# Nanobody replacements against a BEN domain-containing protein from Hexacorallia

Target sequence: MVENINLIQDVTTRSKKPTLYATALMLYLFSDEEMRESCVEPKENGKKKALDQSKINLIKKCIRIKFSEKVLEKRWSEIRSSMNQRCLDKLKIFRKNLPTDTSRD

Starting nanobody, numbered sequentially: QVQLVESGGGLVQAGDSLRLSCAASGRTFGILTLGWFRQAPGKERERVASILLILNETDYADSVKGRFTISRDNAKRTLYLQMNTLKPEDTAVYYCAADDRNSVWYWGQGTQVTVSS

Predicted starting complex, target first:
Amino acid sequence: MVENINLIQDVTTRSKKPTLYATALMLYLFSDEEMRESCVEPKENGKKKALDQSKINLIKKCIRIKFSEKVLEKRWSEIRSSMNQRCLDKLKIFRKNLPTDTSRD
Amino acid sequence: QVQLVESGGGLVQAGDSLRLSCAASGRTFGILTLGWFRQAPGKERERVASILLILNETDYADSVKGRFTISRDNAKRTLYLQMNTLKPEDTAVYYCAADDRNSVWYWGQGTQVTVSS
């Protein structure tokens, strides 16, 4: 039984844009449930939780290494927005796939 | 759930080398870090060496830097610890460990390393 040994390699080598790199790392680092409930930098009065900060810092480190500190600084707002859109997409998919009547027993 | 089994421990003399192996089986998707820890009698368990898989980044406790090398063979699903220039203070039970993206830790049963003067 061959494990999925190339997943990390796929994430680290395939993305040419920092936004795509960051959102690909999210699939490895966060569960779908965690993404549905969270965002990168929640608003003070918002209902969303913050994503795990240690994992966000890891993503930042990965971006710094693959691209540069300057790219991270200049494009963080764009990268954060892309990450938040990935979280929203996970929530939309989850809601679309909910059964309309799951508790009729 | 990943299962980890250590091997390669034993009794050696100071200055000797020893290589520990850790065979991994089961589900490995979502494992973030692989590492070696050790616990000497009467002491707390301490990290010896680790690999952060996403960056292939290694880290070592100060007490083993330059003497120990962590490595892995993904095809064999095996993690290694090469221990050179062993000292009596390296005497401990050595554990292979992994953590996953849900902060769940997996531990092997340990292998004894004893370094005599």

Every structure and outcome here is computed, with effects judged by comparing predicted interfaces rather than by measurement.

## The loops around target Tyr28 and Leu29

What happens with serine in place of the nanobody's Leu53, glycine in place of Arg101 and methionine in place of Asn102?

Prediction: This mutant is expected to be a much weaker binder, with no reliable pose. In the starting parent, Leu53 in CDR2 touches target Ile8, while Arg101 in CDR3 hydrogen-bonds to the backbone of target Leu27 and Phe30. Glycine cannot reach that far, a plausible but unisolated cause.

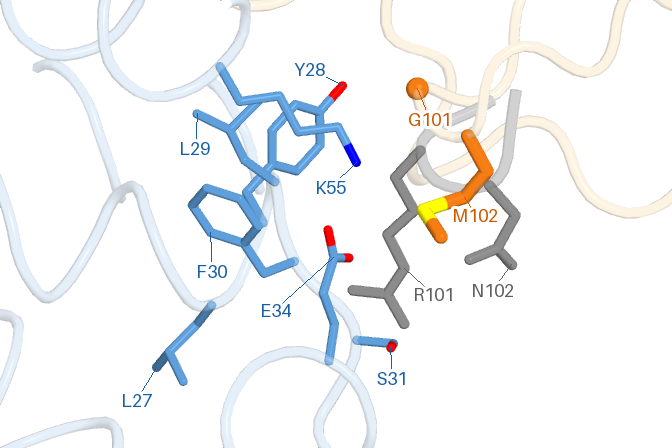
Gly101 and Met102 overlaid on the parent's pose near target Leu27 and Phe30, with old side chains gray, new ones orange and target residues blue. Dashes in these pictures mark polar contacts in a single prediction; some don't hold up in repeat predictions, and the text doesn't count them.

How about leucine in place of Phe29 and isoleucine in place of Leu32, both in CDR1?

Prediction: Little difference is expected, so the parent stays. Position 29 leaves target Leu7, and position 32 shifts from target Tyr28 to Leu29. Binder Thr28 gains a hydrogen bond while Arg101 loses one, perhaps an even trade.

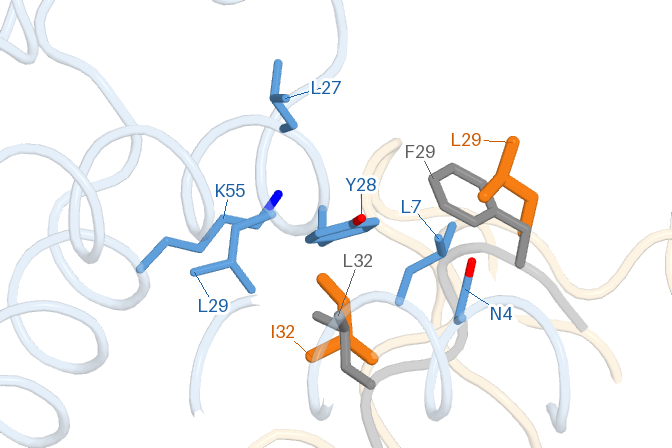
Leu29 and Ile32 with target Asn4, Leu7, Tyr28 and Leu29.

What follows from serine in place of Thr28, asparagine in place of Gly30 and glycine in place of Leu32?

Prediction: These replacements are expected to hurt badly, leaving the placement uncertain. Thr28 and Gly30 only graze the target, but Leu32 rests on target Tyr28. Glycine removes that nonpolar contact and may loosen CDR1.

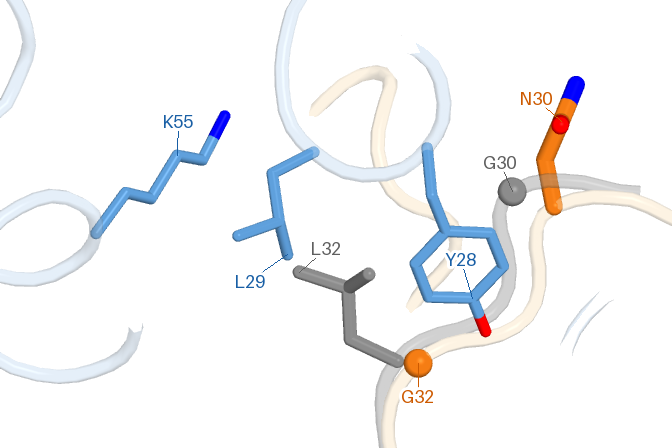
Asn30 and Gly32 on the parent's pose, near target Tyr28 and Leu29.

## CDR1 and the target's N-terminus

What if leucine in place of Phe29 and isoleucine in place of Leu32 come with asparagine in place of Ser103?

Prediction: A stronger binder is expected, and it becomes the parent. Binder Leu29 meets target Glu3 and Leu7, Ile31 gains a backbone hydrogen bond to target Asn4, and Leu34 reaches target Met1. Only Asn103 separates this from the earlier neutral mutant, yet its faint contact with target Lys55 hardly explains the gain.

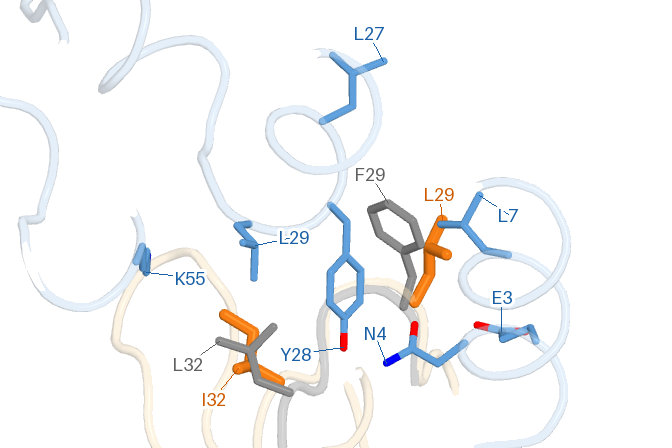
Leu29 and Ile32 with target Glu3, Leu7 and Leu29.

How does the nanobody fare with glutamate in place of Thr28 and arginine in place of Leu53?

Prediction: The pair is expected to hurt. Thr28 hydrogen-bonds to target Met1, Glu3 and Asn4, whereas glutamate makes no lasting contact, possibly repelled by that Glu3. Neighboring backbone bonds to target Asn4 also vanish, and Arg53 remains peripheral.

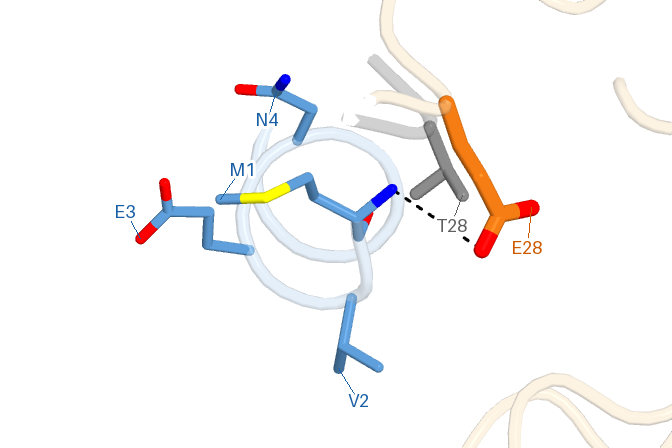
Glu28 with target Met1 through Asn4.

What comes of tyrosine in place of Gly30 and glutamine in place of Ile31?

Prediction: This is expected to help, and the mutant becomes the parent. Both positions keep their backbone hydrogen bonds, while the new ring lies against target Leu7 and Tyr28, probably covering nonpolar surface that glycine leaves open. Binder Asn103 now hydrogen-bonds to target Lys55.

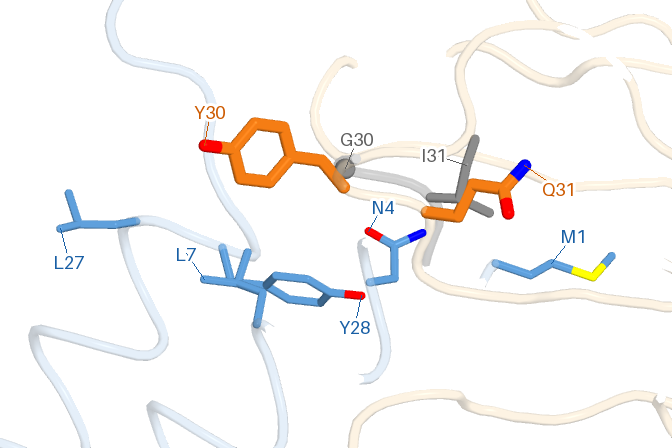
Tyr30 and Gln31 with target Asn4, Leu7 and Tyr28.

## Where CDR1 and CDR3 meet the target

What about serine in place of Leu29 and aspartate in place of Asn103?

Prediction: A far weaker binder is expected, and no dependable pose emerges. In the parent, binder Leu29 touches target Glu3 and Asn103 bonds to target Lys55. Serine offers less surface, and aspartate may be repelled by target Asp52.

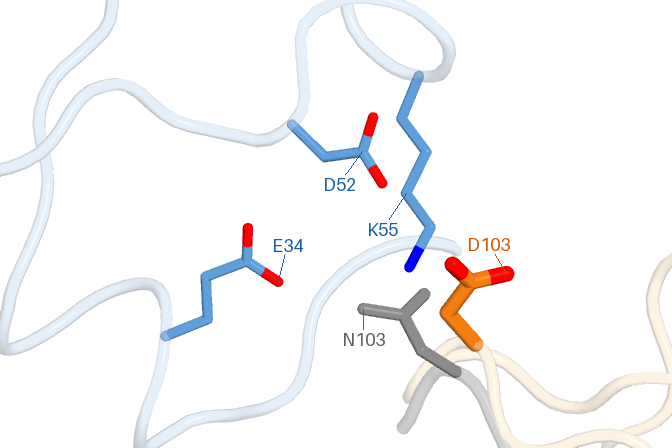
Asp103 on the parent's pose, near target Asp52 and Lys55.

What results from arginine in place of Tyr30 and methionine in place of Leu55?

Prediction: The mutant is expected to bind much more weakly, with its position unresolved. A charged chain supplants the ring on target Leu7 and Tyr28, while flexible methionine may fit target Leu58, Cys62 and Ile65 less snugly than leucine. Either could be responsible.

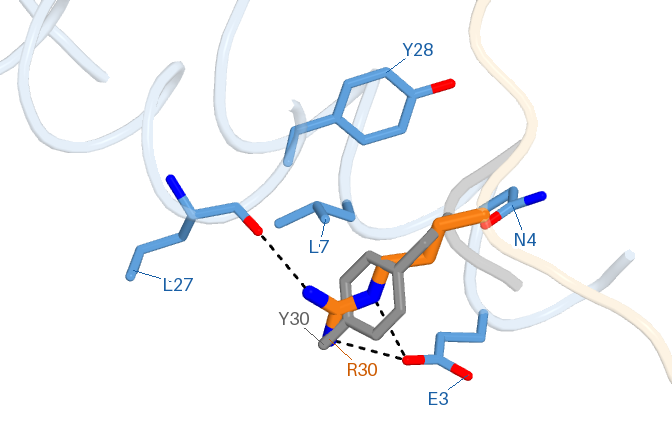
Arg30 with target Asn4, Leu7 and Tyr28.

What is the effect of arginine in place of Ile32 and lysine in place of Arg101?

Prediction: These are expected to hurt severely, and no convincing complex forms. Position 32 brings a charge to its nonpolar partner, target Leu29. Lysine keeps the charge at 101 but lacks arginine's flat, branched tip, which probably suits the backbone of target Leu27 and Phe30.

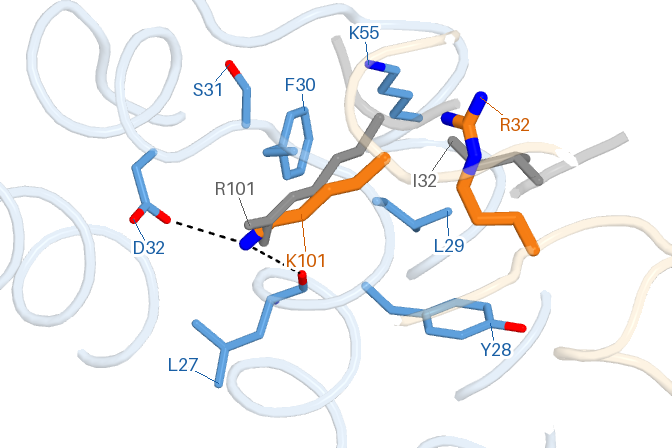
Arg32 and Lys101 with target Leu27 through Ser31.

What happens with threonine in place of Leu29 and isoleucine in place of Gln31?

Prediction: The mutant is expected to be a stronger binder and becomes the parent. Threonine hydrogen-bonds to target Glu3, which leucine only leans on, a plausible source of the gain. Position 31 regains its starting residue with its backbone bonds unchanged.

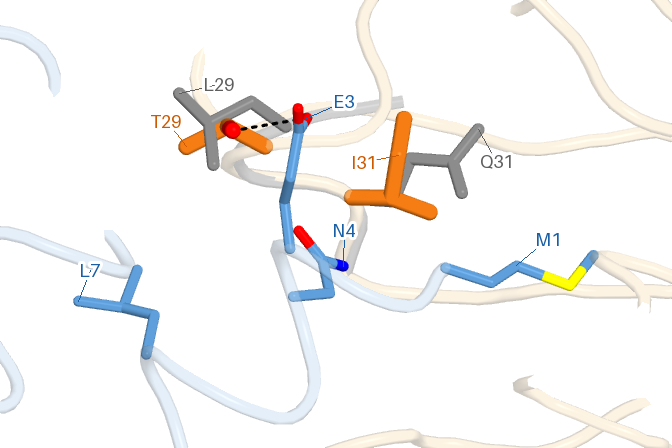
Thr29 and Ile31 with target Met1, Glu3 and Asn4.

How about phenylalanine in place of Leu34, serine in place of Leu53 and tyrosine in place of Arg101?

Prediction: Much weaker binding is expected, without a trustworthy pose. Leu34 touches target Met1 and Leu53 is marginal, but Arg101 spans target Leu27 through Ser31. Tyrosine is unlikely to reproduce its hydrogen bonds, though the blame may be shared.

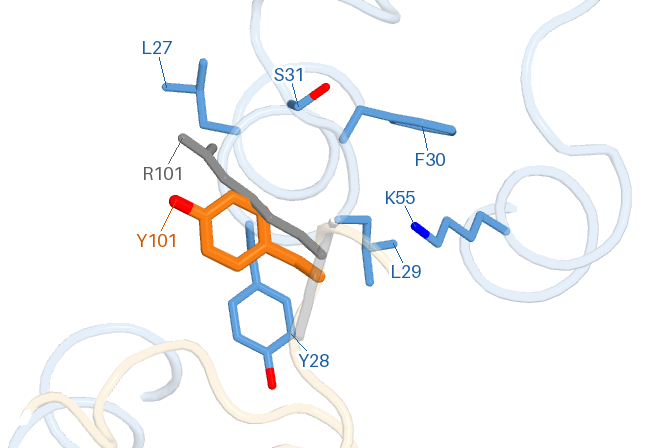
Tyr101 on the parent's pose, near target Leu27 through Ser31.

What follows from histidine in place of Thr28 and glutamate in place of Leu34?

Prediction: Together they are expected to hurt. Histidine settles against target Glu3, giving up threonine's hydrogen bond to the target Met1 backbone. Glu34 still touches that methionine, though a charge probably suits it less. Asn103 also loses its bond to target Lys55.

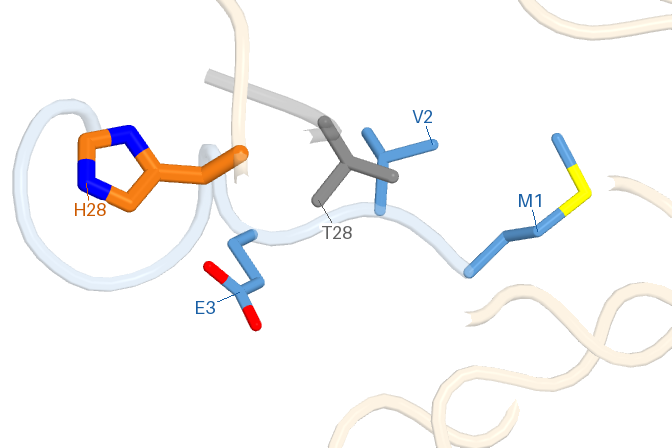
His28 with target Met1, Val2 and Glu3.

What about isoleucine in place of Thr29 and isoleucine in place of Asp99?

Prediction: A weaker binder is expected. Ile29 touches target Glu3 and Asn4 but has no hydroxyl to bond with the glutamate, and binder Thr28 and Tyr30 lose hydrogen bonds too. Position 99 stays off the interface, so any effect there is presumably indirect.

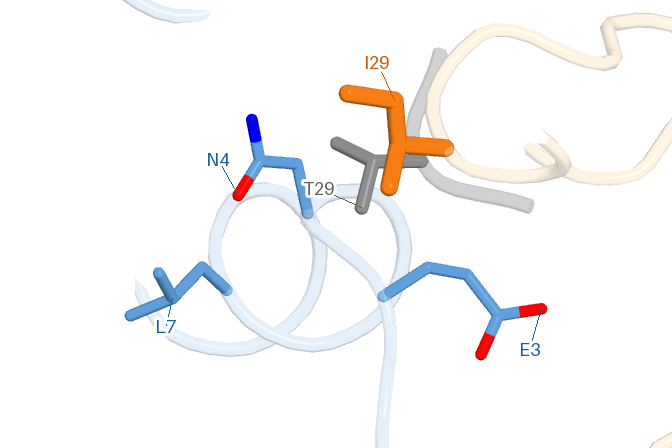
Ile29 with target Glu3, Asn4 and Leu7.

## CDR2 and neighboring contacts on the target's helices

What comes of glycine in place of Leu53 and glutamine in place of Leu55?

Prediction: This is expected to hurt greatly, with no settled pose. Leu55 nestles against target Leu58, Lys61, Cys62 and Ile65, a largely nonpolar patch that probably disfavors an amide. Leu53 only skims the target, but glycine could destabilize its loop.

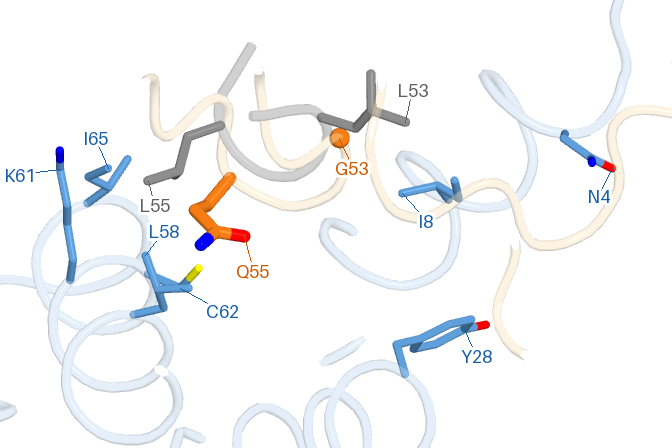
Gly53 and Gln55 with target Ile8, Leu58, Cys62 and Ile65.

How does a mutant fare with aspartate in place of Thr29, serine in place of Leu53 and glutamate in place of Leu55?

Prediction: It is expected to be a far weaker binder and cannot be placed reliably. Aspartate would face acidic target Glu3, threonine's former partner. Glutamate would bring a charge to leucine's greasy patch, which nearby target Lys61 may not offset.

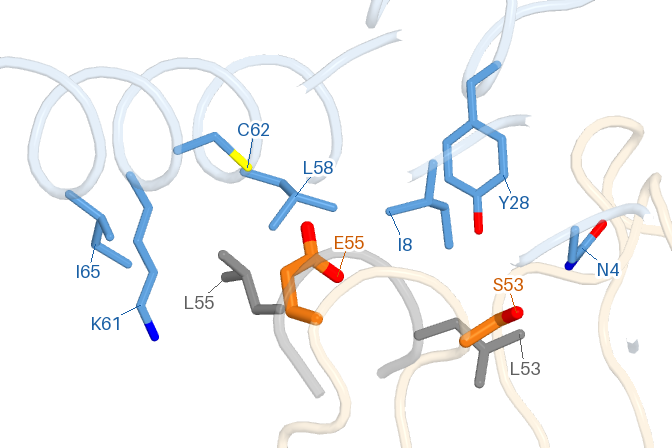
Ser53 and Glu55 on the parent's pose, near target Ile8, Leu58 and Lys61.

What results from phenylalanine in place of Thr29, isoleucine in place of Leu55 and aspartate in place of Asn103?

Prediction: The combination is expected to hurt badly. Phe29 trades the bond to target Glu3 for nonpolar contacts, while Tyr30 loses target Asn4 and Leu7. Ile55 misses target Cys62. Asp103 forms a salt bridge with target Lys55 but sits near target Asp52, probably at a cost.

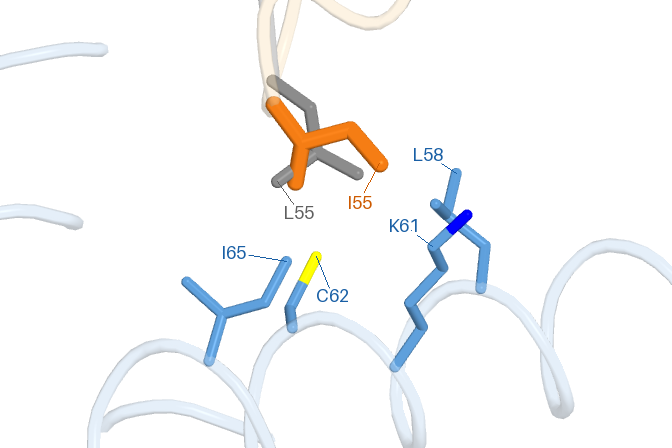
Ile55 with target Leu58, Lys61, Cys62 and Ile65.

What is the effect of tyrosine in place of Ile31 and tryptophan in place of Leu34?

Prediction: Weaker binding is expected. Tyr31 preserves the backbone bonds, but Trp34 loses leucine's contact with target Met1, and Tyr30 loses its bond to target Asn4. The bulkier rings may displace CDR1.

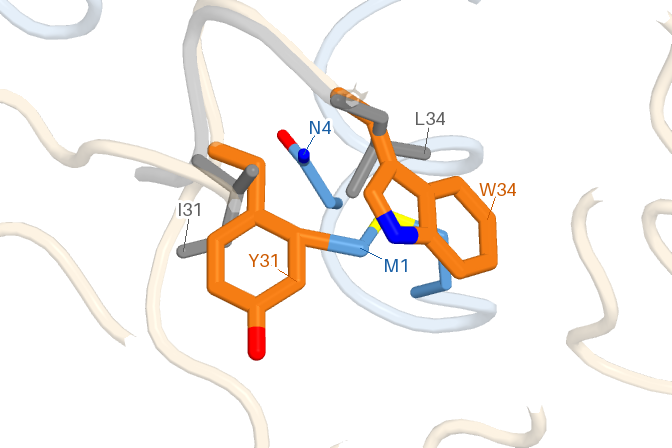
Tyr31 and Trp34 with target Met1 and Asn4.

What happens with serine in place of Thr28, phenylalanine in place of Ile31 and valine in place of Ile54?

Prediction: These are expected to hurt. The shorter valine no longer reaches target Ile8 or Leu25, suggesting an underfilled pocket. Ser28 switches its hydrogen bond from target Met1 to Glu3, and positions 30 and 31 lose theirs to target Asn4.

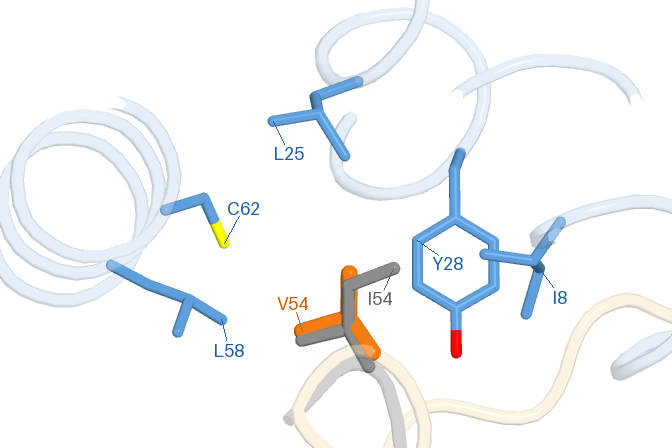
Val54 with target Ile8, Leu25, Tyr28, Leu58 and Cys62.

How about leucine in place of Ile54 and leucine in place of Asn102?

Prediction: The mutant is expected to be a weaker binder. Leu54 keeps isoleucine's partners and adds target Leu29, while position 102 still only brushes target Ser31. These contacts do not explain the decline, though Arg101 losing target Tyr28 and Asn103 losing target Lys55 may contribute.

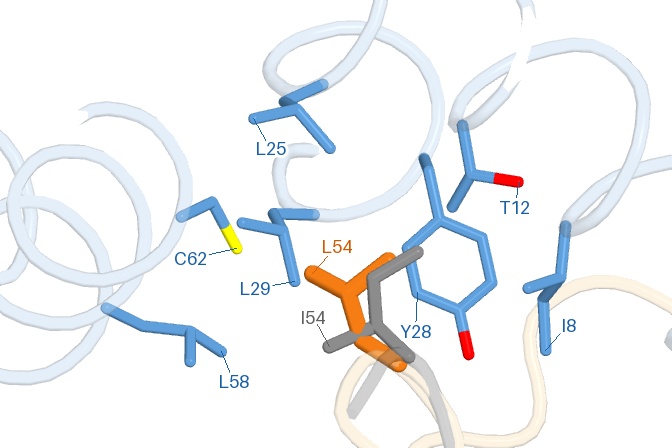
Leu54 with target Ile8, Leu25, Tyr28, Leu29 and Leu58.

## The whole interface

The best design carries forward Thr29, Tyr30, Ile32 and Asn103. It is expected to be a much stronger binder than the start, with a moderately confident interface.

Final sequence: QVQLVESGGGLVQAGDSLRLSCAASGRTTYIITLGWFRQAPGKERERVASILLILNETDYADSVKGRFTISRDNAKRTLYLQMNTLKPEDTAVYYCAADDRNNVWYWGQGTQVTVSS

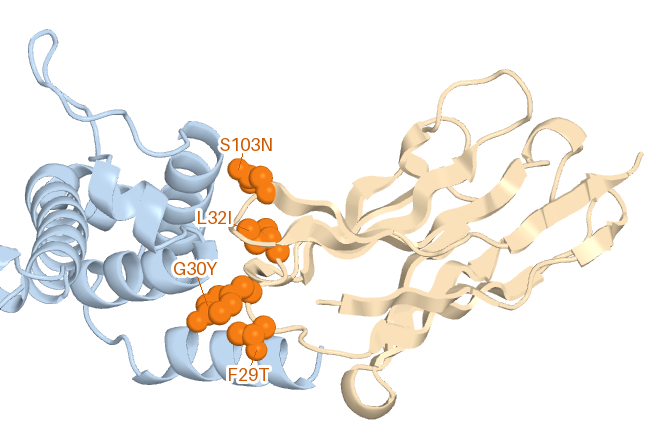
The final complex, target pale blue and binder pale orange, with side chains that differ from the start as orange spheres.

The predictions favor a nonpolar CDR2, with Ile54 among target Ile8, Leu25, Tyr28, Leu58 and Cys62, and Leu55 reaching target Ile65. Alongside them, Glu57 pairs with target Lys61. In CDR1, they favor threonines at 28 and 29 for bonding to target Met1 and Glu3, an aromatic ring at 30, and aliphatic side chains at 32 and 34. In CDR3, they favor Arg101 against the target backbone and neutral Asn103 beside target Lys55.

They disfavor acids near target Glu3 or Asp52, polar groups at 55, bulky rings at 31 or 34, and replacing Leu53, Ile54 or Arg101. Because the replacements come in groups, these single-position preferences remain inferences.